# A nanobody against the AbiEi antitoxin

## The starting interface

Our starting design is a nanobody docked against AbiEi, the antitoxin of a type IV toxin-antitoxin system from Micrococcales.

Target sequence: METRSAITPGAFLRQLPERTFVRNSDLPGSNAARRNALSHAAADGNLIRVRNGLYYKGAKSRFGMTRPSNRDVAREVLGSGGVGPAGFSAARHLGLTTQIPAEMHLSFWGPIPEGIDGVRIHKRNNARRRSLNESEIALLEVLRDPQTLVESGWDSLLAVARREFSSGGMRWAKLLESIDGEGPVATRTNFARLRAELVAA

Starting nanobody: QVKLEESGGGLVQAGGSLRLSCAASGRILSSGLTGWFRQTPGKERELVAAIFGSGGRTHYADSVKGRFTISRDNAKSTVYLQMNSLKPEDTAVYYCAARGYDSGYTYWGPGTQVTVSS

Here is the predicted structure of the unmutated complex.
Amino acid sequence: METRSAITPGAFLRQLPERTFVRNSDLPGSNAARRNALSHAAADGNLIRVRNGLYYKGAKSRFGMTRPSNRDVAREVLGSGGVGPAGFSAARHLGLTTQIPAEMHLSFWGPIPEGIDGVRIHKRNNARRRSLNESEIALLEVLRDPQTLVESGWDSLLAVARREFSSGGMRWAKLLESIDGEGPVATRTNFARLRAELVAA
Amino acid sequence: QVKLEESGGGLVQAGGSLRLSCAASGRILSSGLTGWFRQTPGKERELVAAIFGSGGRTHYADSVKGRFTISRDNAKSTVYLQMNSLKPEDTAVYYCAARGYDSGYTYWGPGTQVTVSS
């Protein structure tokens, strides 16, 4: 039943790689021992408390422990499935704009958490995005309004898409499974146009 | 109550591969600690690889990055460690650890010996 911990929560924290997020549930030991180890490590500067219940083991530098990027925090809070850039962040991800947004814009299919500094998260009600990679999500986001988001026009989008599909950076099978779940008519219409033009060439 | 059992250990020549499995009887907290540790006599048990959270974020000790891969099959309540390009320094008893759903405690298997000969 009770198995004696072969490693204390403190020892476990010392062995964790740098640049690692940590929660109470990630540690061995009793709940109280885990909480005490996290609190103690944070107070001693050996972890950074990022938000309630979430800690980060950064790299040590002469200026203290490095902090996680806002993007990394957002991905940690949202999980790995179906998170990608939105708006101009999506266009930038694909090399389709020179604009640099003041905040990072992300999209996510599921519940949107309380705000994260420097990040704006847009809900997209399409759970089929779970299996898509960032470039595929960026494509769907750009297709919501390519006239606004694609600086050099449709032909530049077509060129990027051709390269990404041919290289395997974007996967037709996955996008085809997902596209019917996209709510905006514009997105679905633009996707159909893109697909037709890529096939015709 | 959770019982863990490792399998797949054994003797292998340097450069070889082994795949360890850890089967769980009982309900595991998938958002909690799930991982592999190893220990040589006289030394502290060390982290090898871990999976955290429902999203499957993975962590590896520096000594095994690029050679070992942890994975999980939730339907079978089984966690795996694929070990490639094995070195004599990887010789150890390998332990599986997981957090029980109901109890909140971390459970450990009895361990499986991996021996890498030169």
């Amino acid at each position: 039943m009770e198995t004696r911990s072969a490693i204390t929560p403190g020892a476990f924290l010392r062995q964790l790689p740098e640049r690692t997020f940590v929660r109470n549930s990630d540690l061995p030991g009793s709940n109280a021992a885990r909480r005490n180890a996290l609190s103690h490590a944070a107070a001693d500067g050996n972890l950074i408390r990022v938000r309630n219940g979430l800690y980060y083991k950064g790299a040590k530098s002469r200026f203290g422990m490095t902090r996680p990027s806002n993007r990394d925090v957002a991905r940690e809070v949202l999980g790995s499935g179906g998170v990608g850039p939105a708006g101009f962040s999506a266009a930038r991800h694909l090399g389709l704009t020179t604009q640099i947004p003041a905040e990072m814009h992300l999209s996510f299919w599921g519940p949107i958490p309380e705000g994260i500094d420097g990040v704006r998260i847009h809900k997209r009600n399409n759970a089929r995005r779970r299996s898509l990679n960032e470039s595929e999500i960026a494509l769907l986001e750009v297709l919501r309004d390519p006239q606004t988001l694609v600086e050099s026009g449709w032909d530049s989008l077509l060129a990027v898409a051709r390269r990404e599909f041919s290289s395997g950076g974007m996967r037709w099978a996955k996008l085809l499974e997902s596209i019917d779940g996209e709510g905006p008519v514009a997105t679905r219409t633009n996707f159909a146009r893109l697909r037709a033009e890529l096939v015709a060439a | 109550q959770v019982k863990l059992e490792e399998s797949g250990g054994g003797l292998v020549q340097a450069g070889g591969s082994l795949r360890l499995s850890c089967a769980a009887s009982g309900r595991i907290l998938s958002s909690g600690l799930t991982g592999w540790f190893r220990q040589t006599p006289g030394k502290e048990r060390e982290l090898v690889a871990a999976i955290f959270g429902s999203g499957g974020r993975t962590h590896y000790a520096d000594s095994v990055k690029g050679r070992f891969t942890i994975s999980r099959d939730n339907a079978k309540s089984t966690v795996y460690l694929q070990m490639n390009s094995l070195k004599p320094e990887d010789t150890a008893v390998y332990y599986c650890a997981a957090r029980g759903y109901d109890s909140g405690y971390t459970y450990w298997g009895p361990g499986t010996q991996v021996t890498v000969s030169s």

All structures and binding effects here are computed estimates that only experiments could confirm. Numbering runs sequentially along each chain, without an antibody scheme, and substitutions are always in the binder.

The binder's framework residues F37, L47 and W108 cover a hydrophobic patch formed by target I7 and F12. In CDR1, L33 rests against target F12 and P28 and makes a backbone hydrogen bond with target S25. In CDR2, F52 lies against target D26, while R57 forms a salt bridge with target E76. In CDR3, R99 hydrogen-bonds to the backbone of target S25 but sits near another positive charge, target R34.

## Around target S25 and R34

The first step combines S31T, S54R and R99N, and predicted affinity is lower. Binder S31 only grazes target S25 and D26, S54 has no lasting partner, and R99 carries the bond to target S25. The variant cannot be placed reliably, so its contacts offer no explanation.

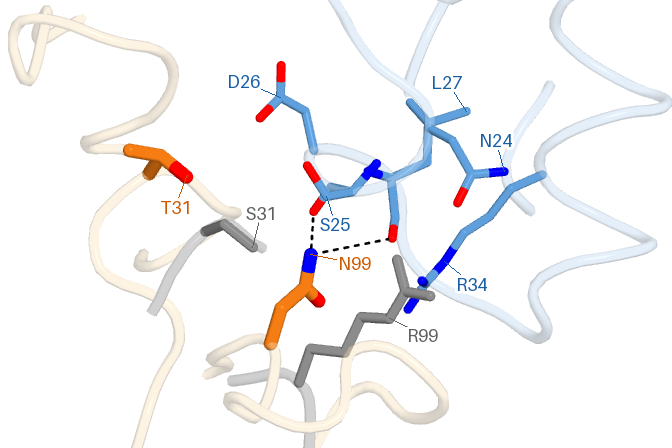
R99N and S31T near target S25, D26 and R34, with old side chains in gray, new ones in orange and target residues in blue. Throughout, dashed lines are the polar contacts of just the one model drawn; some don't hold up in repeat predictions, and the text doesn't count them.

With L33F, T34S and S103D, predicted affinity again falls below the start. Of the original residues, only L33 engages the target steadily. A phenylalanine may crowd the space by target F12 and P28, though the new binding mode is uncertain.

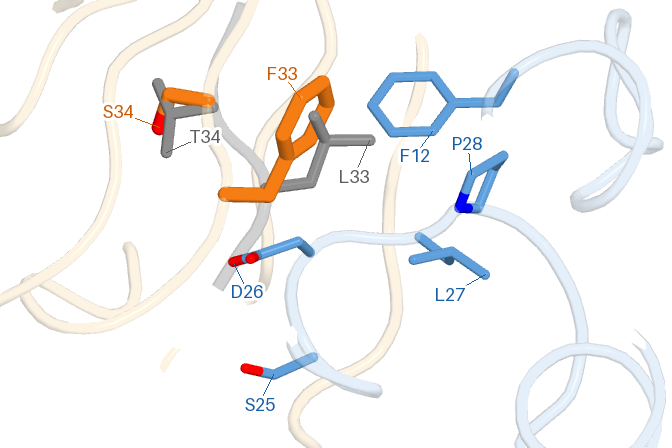
L33F and T34S, overlaid on the earlier pose, near target F12, S25 and P28.

Next come S54R, R99N and G104Q, which give a higher predicted affinity. The nanobody shifts. Its neutral N99 hydrogen-bonds to the backbone of target S25 and L27, and also to target R34, plausibly turning a repulsion into an attraction. Binder Q104 makes a backbone bond with target N31. Previously idle position 54, now arginine, bonds to the backbone of target V77 and leans on target R23 despite their shared charge.

The first step also contains S54R and R99N, so that pair does not guarantee a gain: G104Q may help, S31T may hurt, or both. All three substitutions carry forward in what becomes the current lead.

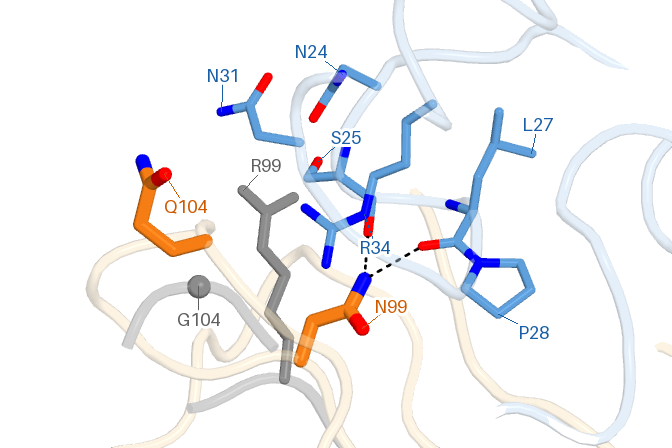
R99N and G104Q beside target S25, L27, N31 and R34.

## The CDR2 and CDR3 faces

F52A with S103E leaves predicted affinity far lower than the current lead's. The ring of binder F52 spans target L16, T20 and D26, a surface alanine cannot cover, and binder S103 bonds through its backbone to target N31 and R34. Lost packing is a plausible cause, but no dependable complex emerges to confirm it.

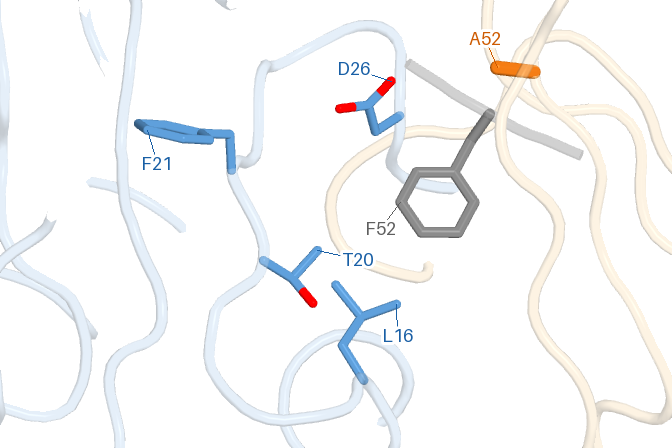
F52A, overlaid on the earlier pose, near target L16, T20 and D26.

Pairing H59V with N99E also yields a much lower predicted affinity. Binder H59 touches target P17 and bonds to the backbone of target Q15, a bond valine's side chain cannot make. Glutamate at 99 might attract target R34, yet it cannot donate hydrogen bonds to backbone carbonyls as asparagine can. With the placement unresolved, these remain inferences.

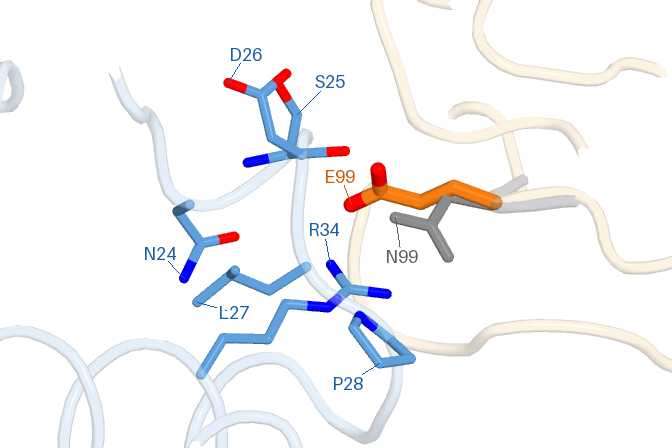
N99E, overlaid on the earlier pose, near target S25, L27 and R34.

For S31R, S103W and Y105K, predicted affinity is far lower. Binder S103 and Y105 both make backbone bonds to target R34, and Y105 also touches target M1. Added bulk and positive charge may disturb this stretch, although no clear docking is found.

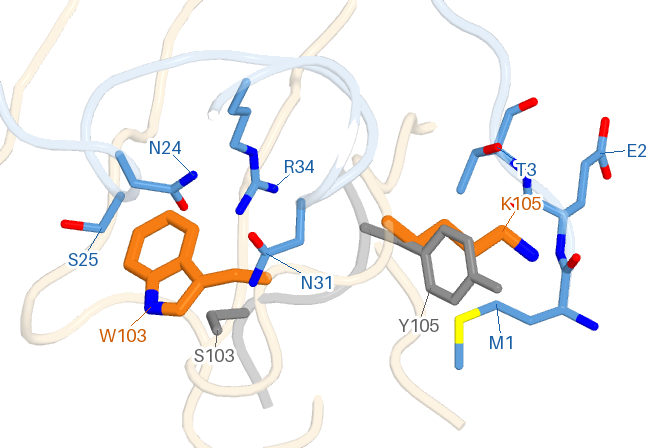
S103W and Y105K, overlaid on the earlier pose, near target M1, N31 and R34.

Now take R57D, N99T and Y107N: predicted affinity is much lower. In the current lead, binder R57 lies against target T20 and Y107 against target M1. Threonine branches close to the backbone and may not reproduce the bonds of N99, but the variant's position is too uncertain to tell.

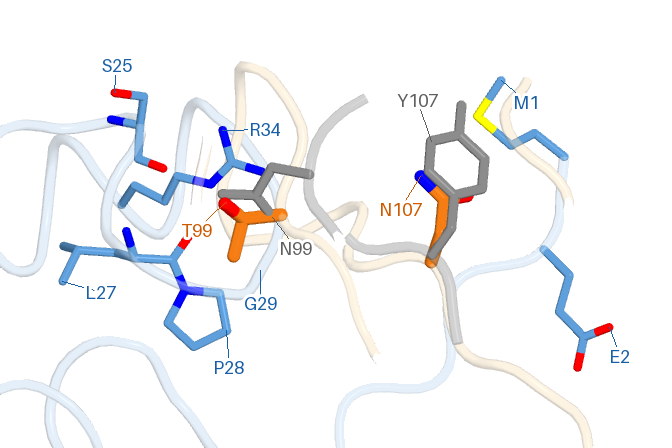
N99T and Y107N, overlaid on the earlier pose, near target M1, S25, L27 and R34.

## Along target P28 to R34

L29F, Y105F and T106N make predicted affinity far lower. Binder L29 merely brushes target S25, and phenylalanine preserves the ring at 105. Binder T106, however, both touches target P28 and bonds to the backbone of target G29. Asparagine may miss that dual fit, though no reliable structure shows it.

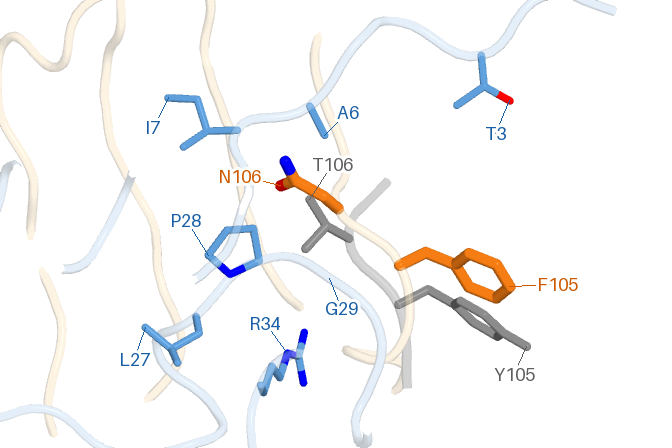
T106N and Y105F near target P28, G29 and R34.

The following step, N99R, S103D and Q104G, gives a lower predicted affinity, this time with a complex we can read. Binder R99 keeps the bonds to target S25 and L27 but brings back the like charge beside target R34. Binder D103 finds no steady partner, even with its negative charge, and G104 loses the bond to target N31. Binder R57 gains a salt bridge with target D26, while R54 loses its bond to target V77. The weakened CDR3 network probably matters, but the substitutions cannot be separated.

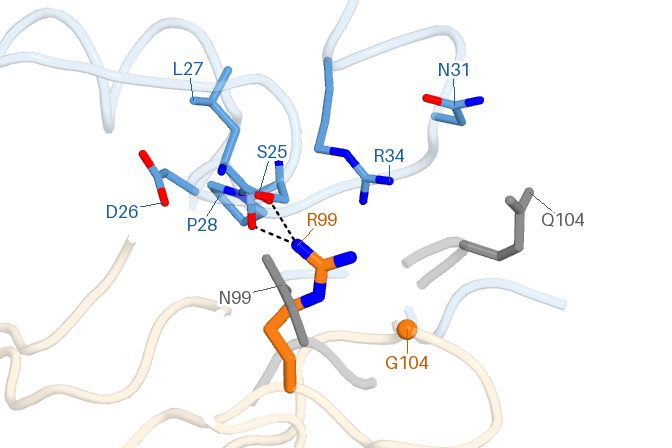
N99R and Q104G beside target S25, L27, N31 and R34.

After G32P, R57I and Y107T, predicted affinity ends up far lower, with no trustworthy placement. The latter two replace the binder's contacts with target T20 and M1. Binder G32 makes little contact itself, but a rigid proline could distort the neighbouring L33 and its bond to target S25.

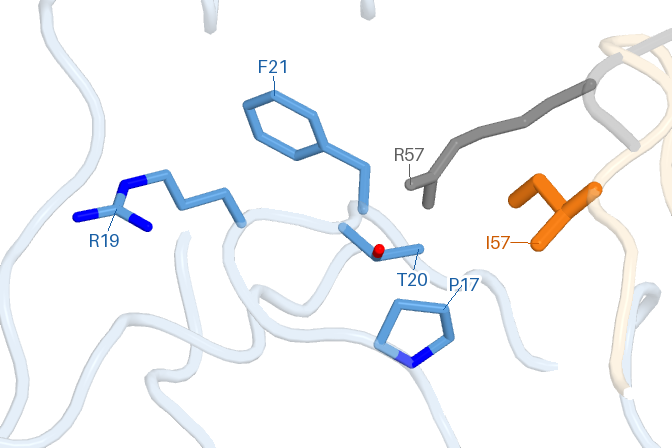
R57I near target P17, R19 and T20.

R54I and T106R together bring a much lower predicted affinity. Isoleucine has no polar group to reach the backbone of target V77, and arginine at 106 puts a long, charged chain where threonine fits against target P28 and G29. Either could contribute, as the binding mode is unsettled.

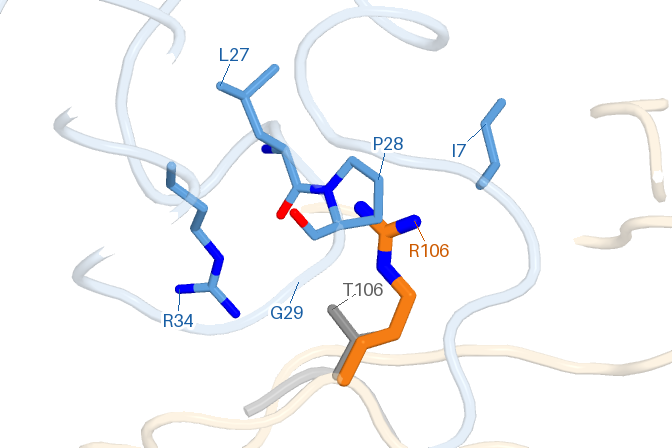
T106R, overlaid on the earlier pose, near target P28, G29 and R34.

Predicted affinity for S31T, S103I and Y105R is far lower too. A branched residue at 103 and a positive one at 105 may upset the backbone bonds to target N31 and R34. The variant has no firm placement, and S31T again appears only alongside other changes.

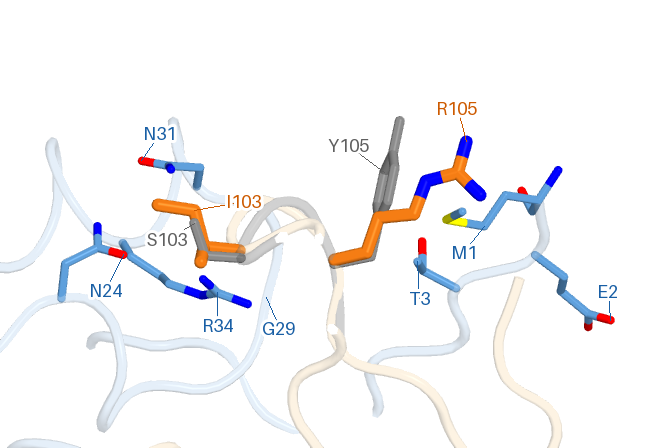
S103I and Y105R, overlaid on the earlier pose, near target M1, N31 and R34.

With L33S and T106I, we see a much lower predicted affinity. Serine gives up most of the leucine surface that meets target F12, D26 and P28, while isoleucine lacks the hydroxyl for bonding to target G29. Both losses are plausible causes, though the docking remains ambiguous.

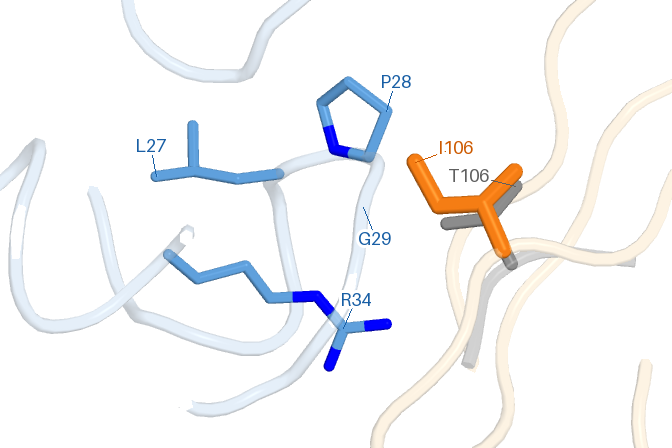
T106I, overlaid on the earlier pose, near target P28 and G29.

## CDR2 and its partners across the interface

L33F, R54S and Q104G leave predicted affinity far lower. This step enlarges position 33 and restores the starting residues where the current lead bonds to target V77 and N31. No convincing complex results, so N99 evidently cannot secure the interface in this setting.

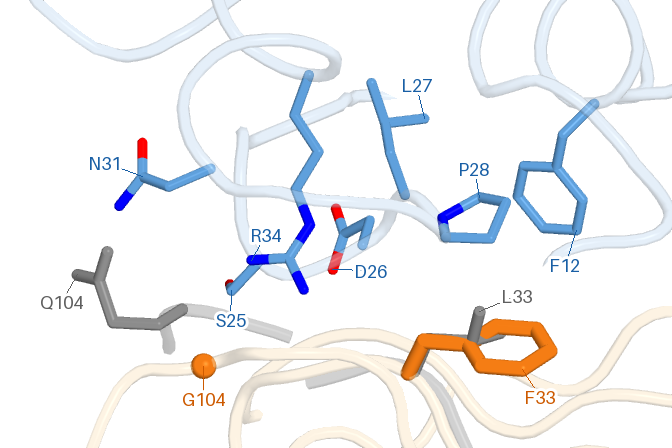
L33F and Q104G, overlaid on the earlier pose, near target F12, P28 and N31.

For R54T, N99K and T106S, predicted affinity is again much lower, and the placement doubtful. Threonine is probably too short to reach target V77, and lysine returns a positive charge to the neighbourhood of target R34. Serine keeps a hydroxyl at 106 but drops the methyl that may meet target P28.

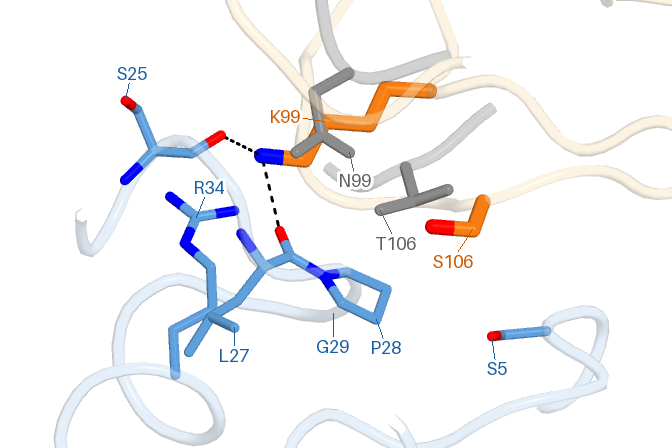
N99K and T106S near target S25, P28, G29 and R34.

With R57G and Y107L, predicted affinity is far higher, and both substitutions enter the current lead. Neither new residue holds the target steadily, so the contacts with target T20 and M1 disappear. Binder G53 also loses its bond to target D26, and H59 its packing against target P17. The contacts therefore do not explain the gain. Glycine may let CDR2 relax, or leucine may suit CDR3 better. Other replacements at these positions accompany losses, so simply removing the old side chains is no general recipe.

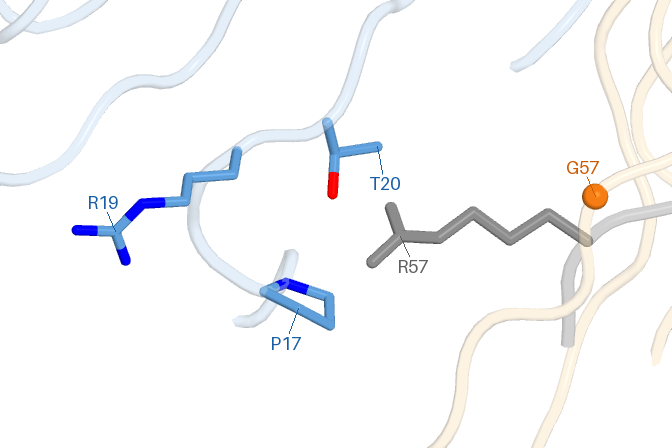
R57G near target P17, R19 and T20.

## The whole interface

That design is the best overall, carrying S54R, R57G, R99N, G104Q and Y107L. Its predicted affinity is far higher than the start's, although confidence in the modelled interface is only moderate.

Final nanobody: QVKLEESGGGLVQAGGSLRLSCAASGRILSSGLTGWFRQTPGKERELVAAIFGRGGGTHYADSVKGRFTISRDNAKSTVYLQMNSLKPEDTAVYYCAANGYDSQYTLWGPGTQVTVSS

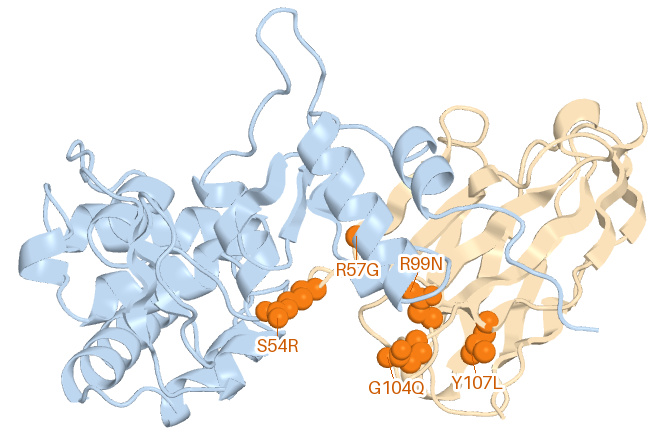
The final complex, with the target in pale blue, the binder in pale orange and side chains that differ from the start as orange spheres.

What does this target want? The predictions favor hydrophobic cover over target I7 and F12 from binder L33, F37, L47 and W108, with an aromatic F52 across target L16, T20 and D26. They favor a neutral asparagine at binder 99 that bonds to target S25, L27 and R34, and a long hydrogen-bond donor, arginine, at 54 to reach target V77. Binder S103, Q104 and Y105 follow target N31 and R34 largely through backbone bonds, with a small polar T106 beside target G29. Glycine at 57 and leucine at 107 are favored together, without steady contacts of their own.

The predictions argue against charge at binder 99, bulk or charge at 103, resizing L33, shrinking F52 and replacing T106. Since every step changes several residues, these cautions rest on combinations rather than isolated substitutions.